# A nanobody against 5-hydroxyisourate hydrolase

The target was 5-hydroxyisourate hydrolase from the Acinetobacter calcoaceticus/baumannii complex, and the binder was a 124-residue nanobody. Nothing was measured in a laboratory: all structures and outcomes were computed.

Target sequence: MQLETFNQLASSQARLVLQACVHIPTWVSELIQKRPSSLKSGDSIMAGISTHILSASLGEPATQVLVKLFEETSHGYILIDEQFTDADGRIQAFNVDSFIRGHYQLVFEVADYFQALNTNSFYPRVCIDFKVNDIHQHYHVPLLISPFSYSTYRGS

Starting design: QVQLVESGGGLVQAGGSLKVSCAASGRTVSDFAMAWFRQAPGKEREFVSGIYWDGSTRYADSVKGRFTISRDNTKNTVSLQMDSLKPEDTAVYYCAALENPYKYIRRPEYYDYWGQGTQVTVSS

Co-folded model of the target and the binder:
Amino acid sequence: MQLETFNQLASSQARLVLQACVHIPTWVSELIQKRPSSLKSGDSIMAGISTHILSASLGEPATQVLVKLFEETSHGYILIDEQFTDADGRIQAFNVDSFIRGHYQLVFEVADYFQALNTNSFYPRVCIDFKVNDIHQHYHVPLLISPFSYSTYRGS
Amino acid sequence: QVQLVESGGGLVQAGGSLKVSCAASGRTVSDFAMAWFRQAPGKEREFVSGIYWDGSTRYADSVKGRFTISRDNTKNTVSLQMDSLKPEDTAVYYCAALENPYKYIRRPEYYDYWGQGTQVTVSS
Repeated sequence: MQLETFNQLASSQARLVLQACVHIPTWVSELIQKRPSSLKSGDSIMAGISTHILSASLGEPATQVLVKLFEETSHGYILIDEQFTDADGRIQAFNVDSFIRGHYQLVFEVADYFQALNTNSFYPRVCIDFKVNDIHQHYHVPLLISPFSYSTYRGS
Repeated sequence: QVQLVESGGGLVQAGGSLKVSCAASGRTVSDFAMAWFRQAPGKEREFVSGIYWDGSTRYADSVKGRFTISRDNTKNTVSLQMDSLKPEDTAVYYCAALENPYKYIRRPEYYDYWGQGTQVTVSS
């Protein structure tokens, strides 16, 4: 009687582990592909930088994660914006004022997020450097987190 | 020791223009992100404009297109040209310097050095 329920739970847990280690899972892909309706018709998608944080360990968006955007200059990196992720785990647009070509860095304060959940975690923060070569494009830089691992990629 | 001294405040009619300046001593203005903040009576000090180490600039939405920040490294000054002034621009304007590039320029609590301020009054 409980064997079928146990097999279903084991299958879900195995799928979560494989998806975190090897592949983007279907539920993650569907969450990543959804855009908030506030970016819809009548408005152009603005050039700029955005992110989306998903917790692989919880199977949900990571809300209230502090993310800092740095711009590389001749004087090193300078902080140009900082925001918390919203209820969907998103920052729709960083405030870049003048969007120029160059190197940028996102710093994700993931330790504070896991500490607020009373969860031990490995990384004090995650830093992702990326290039902006075309100022007319939108750069979506999402993060998939677990207490002891992360993945990133260039989204759309 | 860094000292910041503002000048150029005064009374101006709505629609008019005014330029305020900030003279720095002790260190060069290029060692800092420099900013203008303002405070109206009974209100919190608010960000107006800033200039980063590389010369790039930021503006509060309420002044964008009307105000221009500039830096003169030779004179060691930072200036704010204010055009199309409105009564709601009436405030004490403060020059401030931020040394740490890992602090957000729009937060007044992060600034290391402050001037004493200059009054700008815009009459209707």

Numbering runs sequentially along each chain, not by an antibody scheme. The starting design sat along the target's strand from Tyr77 to Glu82. From the binder's CDR2, Tyr52 and Trp53 covered target Ile78, while Asp54 touched Thr73 and lay near the like charge of Glu71. Binder Arg58 and framework Lys64 formed salt bridges with target Asp97. From CDR3, Pro101, Tyr102 and Tyr104 lay against the strand and neighbouring target Phe70, and Arg107 paired with target Glu82.

## Round 1

The mutation p.Arg106Glu reversed the charge of a CDR3 residue that only grazed target Asn95. The variant ranked lower than the starting design and had no reliable pose. A new carboxylate was probably unwelcome on a surface already carrying Asp81, Glu82 and Asp97.

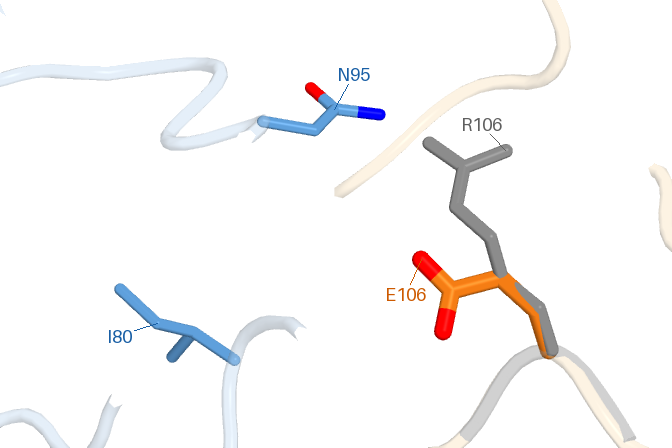
p.Arg106Glu overlaid on the earlier pose near Ile80 and Asn95, with the old side chain gray, the new one orange and target residues blue. The close-ups each come from a single predicted structure, whose polar contacts are dashed; the text follows the consensus of the predictions, so the two can differ.

## Round 2

Two CDR3 mutations came together, p.Pro101Lys and p.Lys103Gly. Pro101 had rested on target Ile78 and shared a backbone hydrogen bond with Leu79, which Lys103 merely brushed. Predicted affinity was lower, and no dependable pose emerged. Lysine may have crowded the strand, or the loop may have loosened, but the two mutations could not be judged separately.

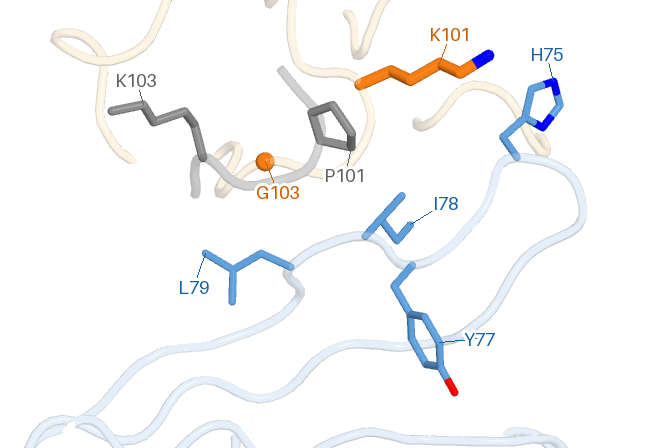
p.Pro101Lys and p.Lys103Gly overlaid on the earlier pose beside His75, Tyr77, Ile78 and Leu79.

## Round 3

In CDR3, p.Tyr104Leu replaced a ring that lay across target Leu79, Ile80, Asp81 and Glu82 and hydrogen-bonded to Asp81. It was predicted to improve binding and became the best design so far.

Leucine kept contact with Leu79, Asp81 and Glu82. Binder Tyr102 gained packing against target Tyr77, and binder Arg106 a salt bridge with Asp81. The hydrogen bond from binder Tyr52 to the Leu79 backbone was lost, as was the Arg107 salt bridge. The smaller side chain may have let the loop settle more comfortably.

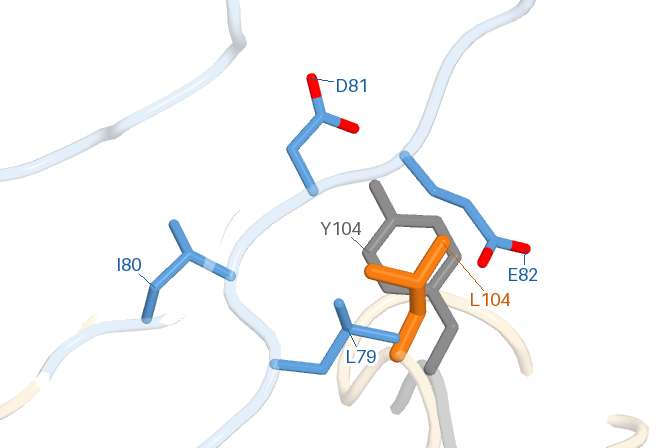
p.Tyr104Leu beside Leu79, Ile80, Asp81 and Glu82.

## Round 4

Next, p.Pro101Val altered the CDR3 residue that met target Ile78 and the Leu79 backbone. The variant ranked far below the best design so far and could not be placed with confidence. Valine branches right beside its backbone, which may have hindered a close approach to the strand.

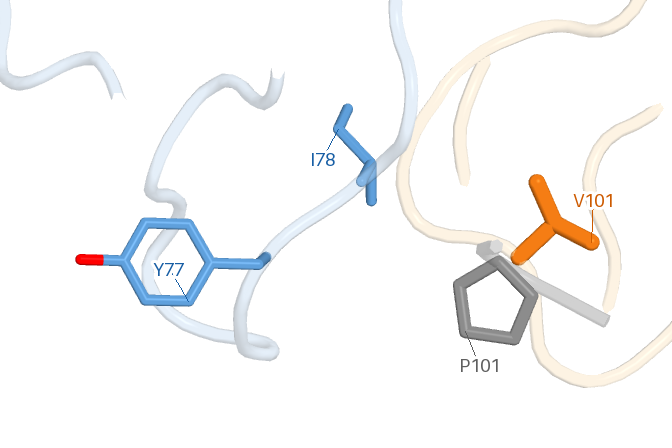
p.Pro101Val overlaid on the earlier pose beside Tyr77 and Ile78.

## Round 5

The mutation p.Leu104Ile exchanged the leucine touching target Leu79, Asp81 and Glu82 for its isomer. Predicted affinity was much lower, with no trustworthy pose. Since size and hydrophobicity scarcely changed, moving the branch nearer the backbone was the likely cause.

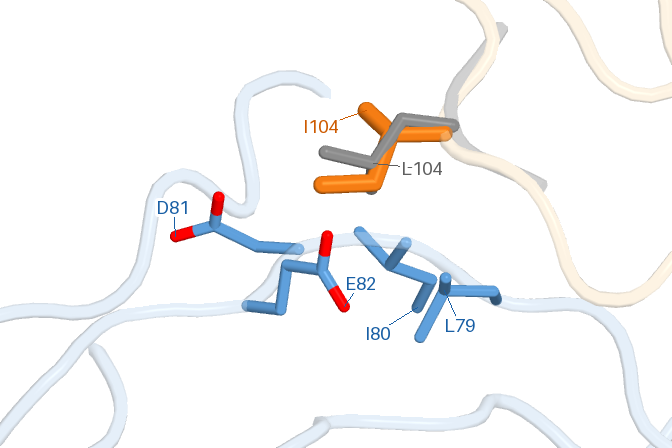
p.Leu104Ile beside Leu79, Ile80, Asp81 and Glu82.

## Round 6

With p.Pro101Ser, a small polar residue took over from the proline against target Ile78 and the Leu79 backbone. This design ranked higher and was carried forward.

Serine preserved both contacts and added a hydrogen bond to the backbone of target Tyr77. Binder Arg58 also gained one to the backbone of target Asn95. A compact hydroxyl side chain seemed to suit the strand's exposed polar groups, which neither proline's ring nor valine's methyls could satisfy.

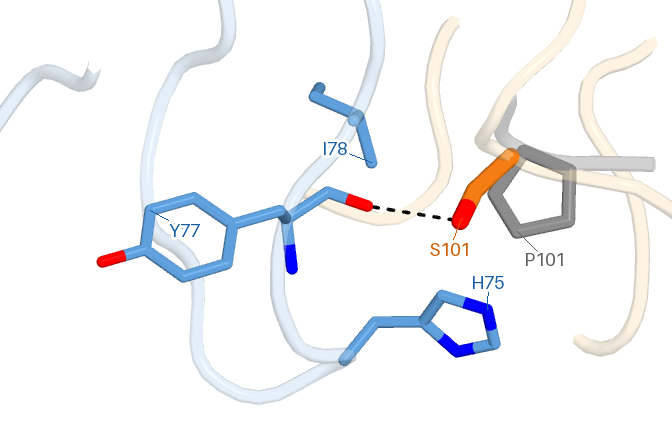
p.Pro101Ser beside His75, Tyr77 and Ile78.

## Round 7

This round combined p.Trp53Tyr in CDR2 with the reversion p.Leu104Tyr. Trp53 had covered target His75 and Ile78, while Leu104 met Leu79, Asp81 and Glu82. The pair was predicted to impair binding severely, and the pose became uncertain. Tyrosine had already ranked below leucine at 104, and a smaller ring at 53 may have cost packing, but neither share was isolated.

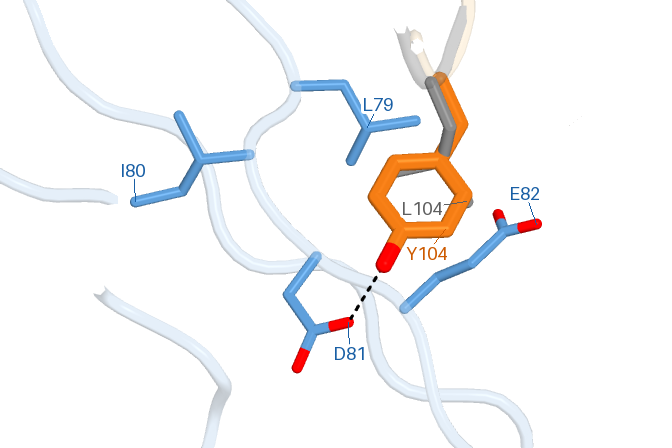
p.Leu104Tyr beside Leu79, Ile80, Asp81 and Glu82.

## Round 8

The CDR2 mutation p.Ser56Asn enlarged a residue with no consistent target contact. Predicted affinity was essentially unchanged, so serine stayed. Asparagine just reached target Glu71 and Ile100. Binder Arg106 gained a salt bridge with target Asp97, while binder Arg58 lost a hydrogen bond to the Ile80 backbone. The position appeared to be peripheral.

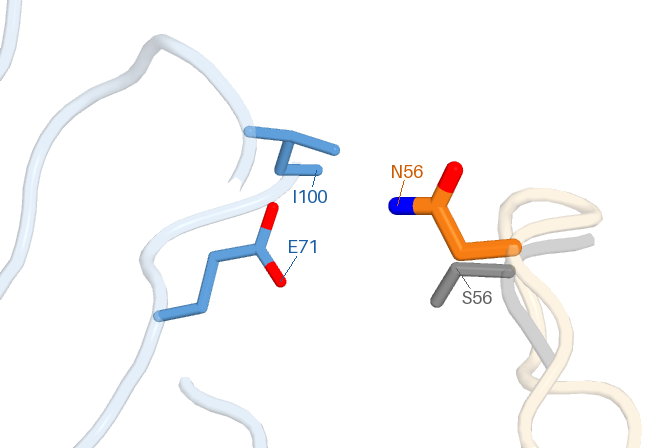
p.Ser56Asn beside Glu71 and Ile100.

## Round 9

In CDR3, p.Tyr102Lys substituted a flexible cation for the ring resting on target Phe70. The variant ranked much lower and lacked a credible pose. Although the wider site was acidic, this spot apparently needed a broad nonpolar face more than a positive charge.

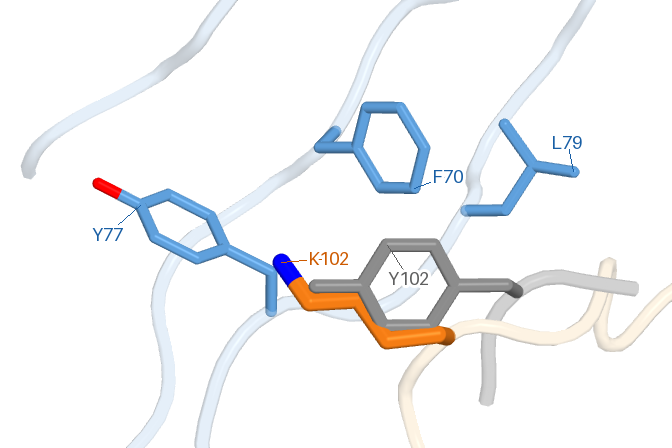
p.Tyr102Lys beside Phe70, Tyr77 and Leu79.

## Round 10

The mutation p.Leu104Ile returned, now alongside Ser101, at the contact with target Leu79, Asp81 and Glu82. Predicted affinity again fell steeply, and no firm pose was found. Serine at 101 evidently did not help the loop accommodate isoleucine.

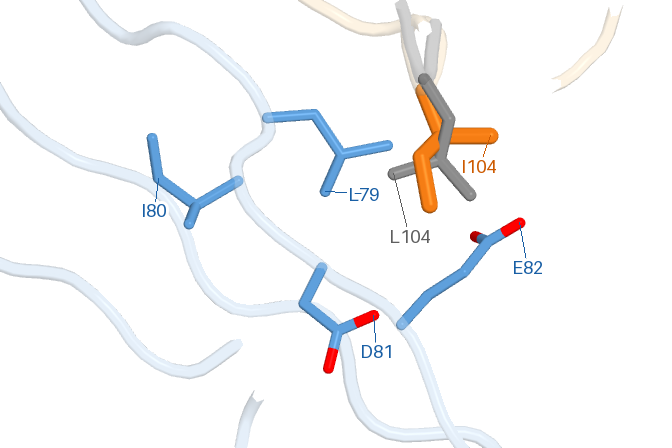
p.Leu104Ile next to Leu79, Ile80, Asp81 and Glu82.

## Round 11

In CDR2, p.Tyr52Val shortened a side chain that spanned target Ile78 and Ile80. It was predicted to impair binding greatly.

Valine reached only Ile78, and binder Arg58 lost its hydrogen bonds to the backbones of target Ile80 and Asn95. New salt bridges, from binder Arg58 to target Glu71 and binder Arg106 to target Asp97, did not compensate. The ring probably both covered the isoleucines and helped position Arg58.

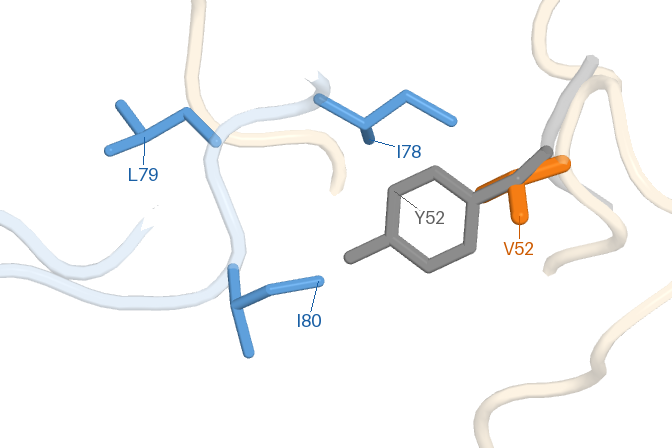
p.Tyr52Val beside Ile78, Leu79 and Ile80.

## Round 12

With p.Leu104Met, an unbranched chain replaced the leucine on target Leu79, Asp81 and Glu82. The design ranked far lower. Methionine kept all three contacts and added Ile80, so the contacts did not explain the drop. Its greater flexibility was one possible cost.

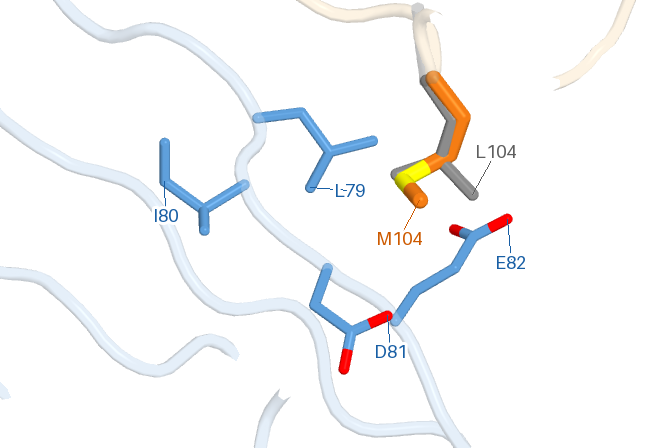
p.Leu104Met beside Leu79, Ile80, Asp81 and Glu82.

## Round 13

Here p.Tyr59Lys in CDR2 accompanied p.Arg106Tyr in CDR3. The old residues had only lightly touched target Asp97 and Asn95, respectively. Predicted affinity was higher, and both mutations entered the best design so far.

Lys59 hydrogen-bonded through its backbone to target Asp97, and Tyr106 formed a hydrogen bond with target Asp81. Two marginal contacts had become specific bonds to acidic residues, a plausible source of the gain, though neither mutation could be credited alone.

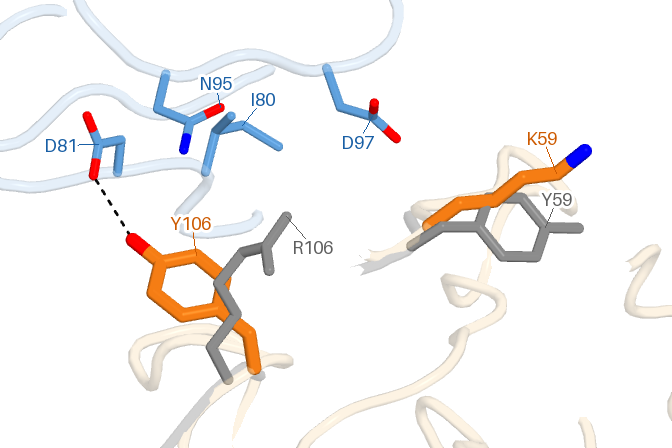
p.Arg106Tyr and p.Tyr59Lys beside Ile80, Asp81, Asn95 and Asp97.

## Round 14

The mutation p.Tyr102Lys was repeated in this new background, again removing the ring from target Phe70. Once more the variant ranked far lower, with an unresolved pose. The added hydrogen bonds apparently could not stand in for the aromatic contact.

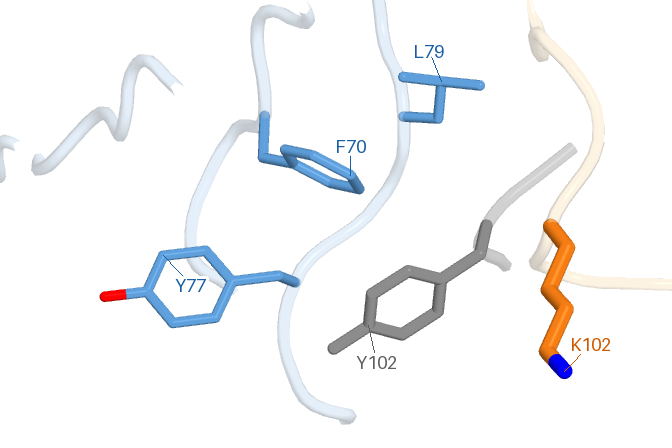
p.Tyr102Lys next to Phe70, Tyr77 and Leu79.

## Round 15

This round paired p.Arg58Asp with p.Tyr102Lys. In CDR2, Arg58 had hydrogen-bonded to target Asn95 and to the Ile80 and Asn95 backbones, and lay against Asn95 and Asp97. Tyr102 had rested on Phe70.

A large loss of affinity was predicted, and no convincing pose remained. Aspartate would give up arginine's hydrogen-bond donors and might repel Asp97. However, p.Tyr102Lys alone had caused a large drop, so the effect at 58 remained unknown.

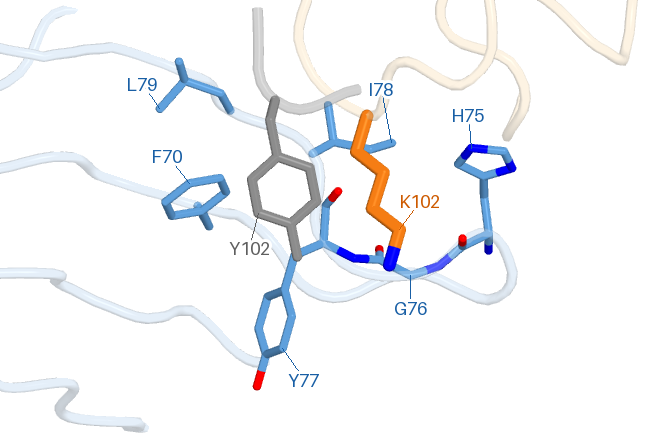
p.Tyr102Lys overlaid on the earlier pose beside Phe70, His75, Gly76, Tyr77, Ile78 and Leu79.

## The resulting design and the target's preferences

The best design overall came from round 13 and carried p.Tyr59Lys, p.Pro101Ser, p.Tyr104Leu and p.Arg106Tyr. It ranked far above the start, with a confidently predicted interface.

Final design: QVQLVESGGGLVQAGGSLKVSCAASGRTVSDFAMAWFRQAPGKEREFVSGIYWDGSTRKADSVKGRFTISRDNTKNTVSLQMDSLKPEDTAVYYCAALENSYKLIYRPEYYDYWGQGTQVTVSS

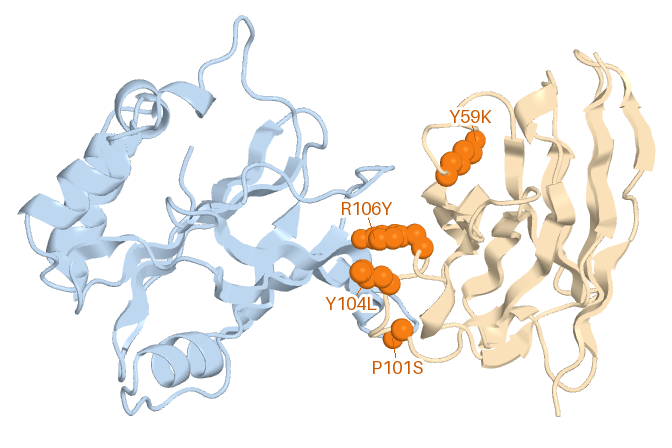
The whole final complex, with the target pale blue, the binder pale orange and side chains that differ from the start as orange spheres.

The predictions favored a binder that fitted the target strand closely. Large aromatic side chains covered its nonpolar surroundings: binder Tyr52 on target Ile78 and Ile80, Tyr102 on Phe70, and Trp53 on His75 and Ile78, though Trp53 was never changed alone. At binder position 101, a small serine able to bond to the strand backbone did best. At 104, leucine outranked tyrosine, isoleucine and methionine, suggesting that shape mattered more than hydrophobicity alone.

Around this core, the favored design offered hydrogen bonds and positive charge. Binder Arg58, the Lys59 backbone and Lys64 met the target's Asn95 to Asp97 loop, and Tyr106 met Asp81. The predictions argued against an acid at 106, valine at 52 or 101, and lysine at 102. Extra salt bridges did not make up for lost aromatic packing.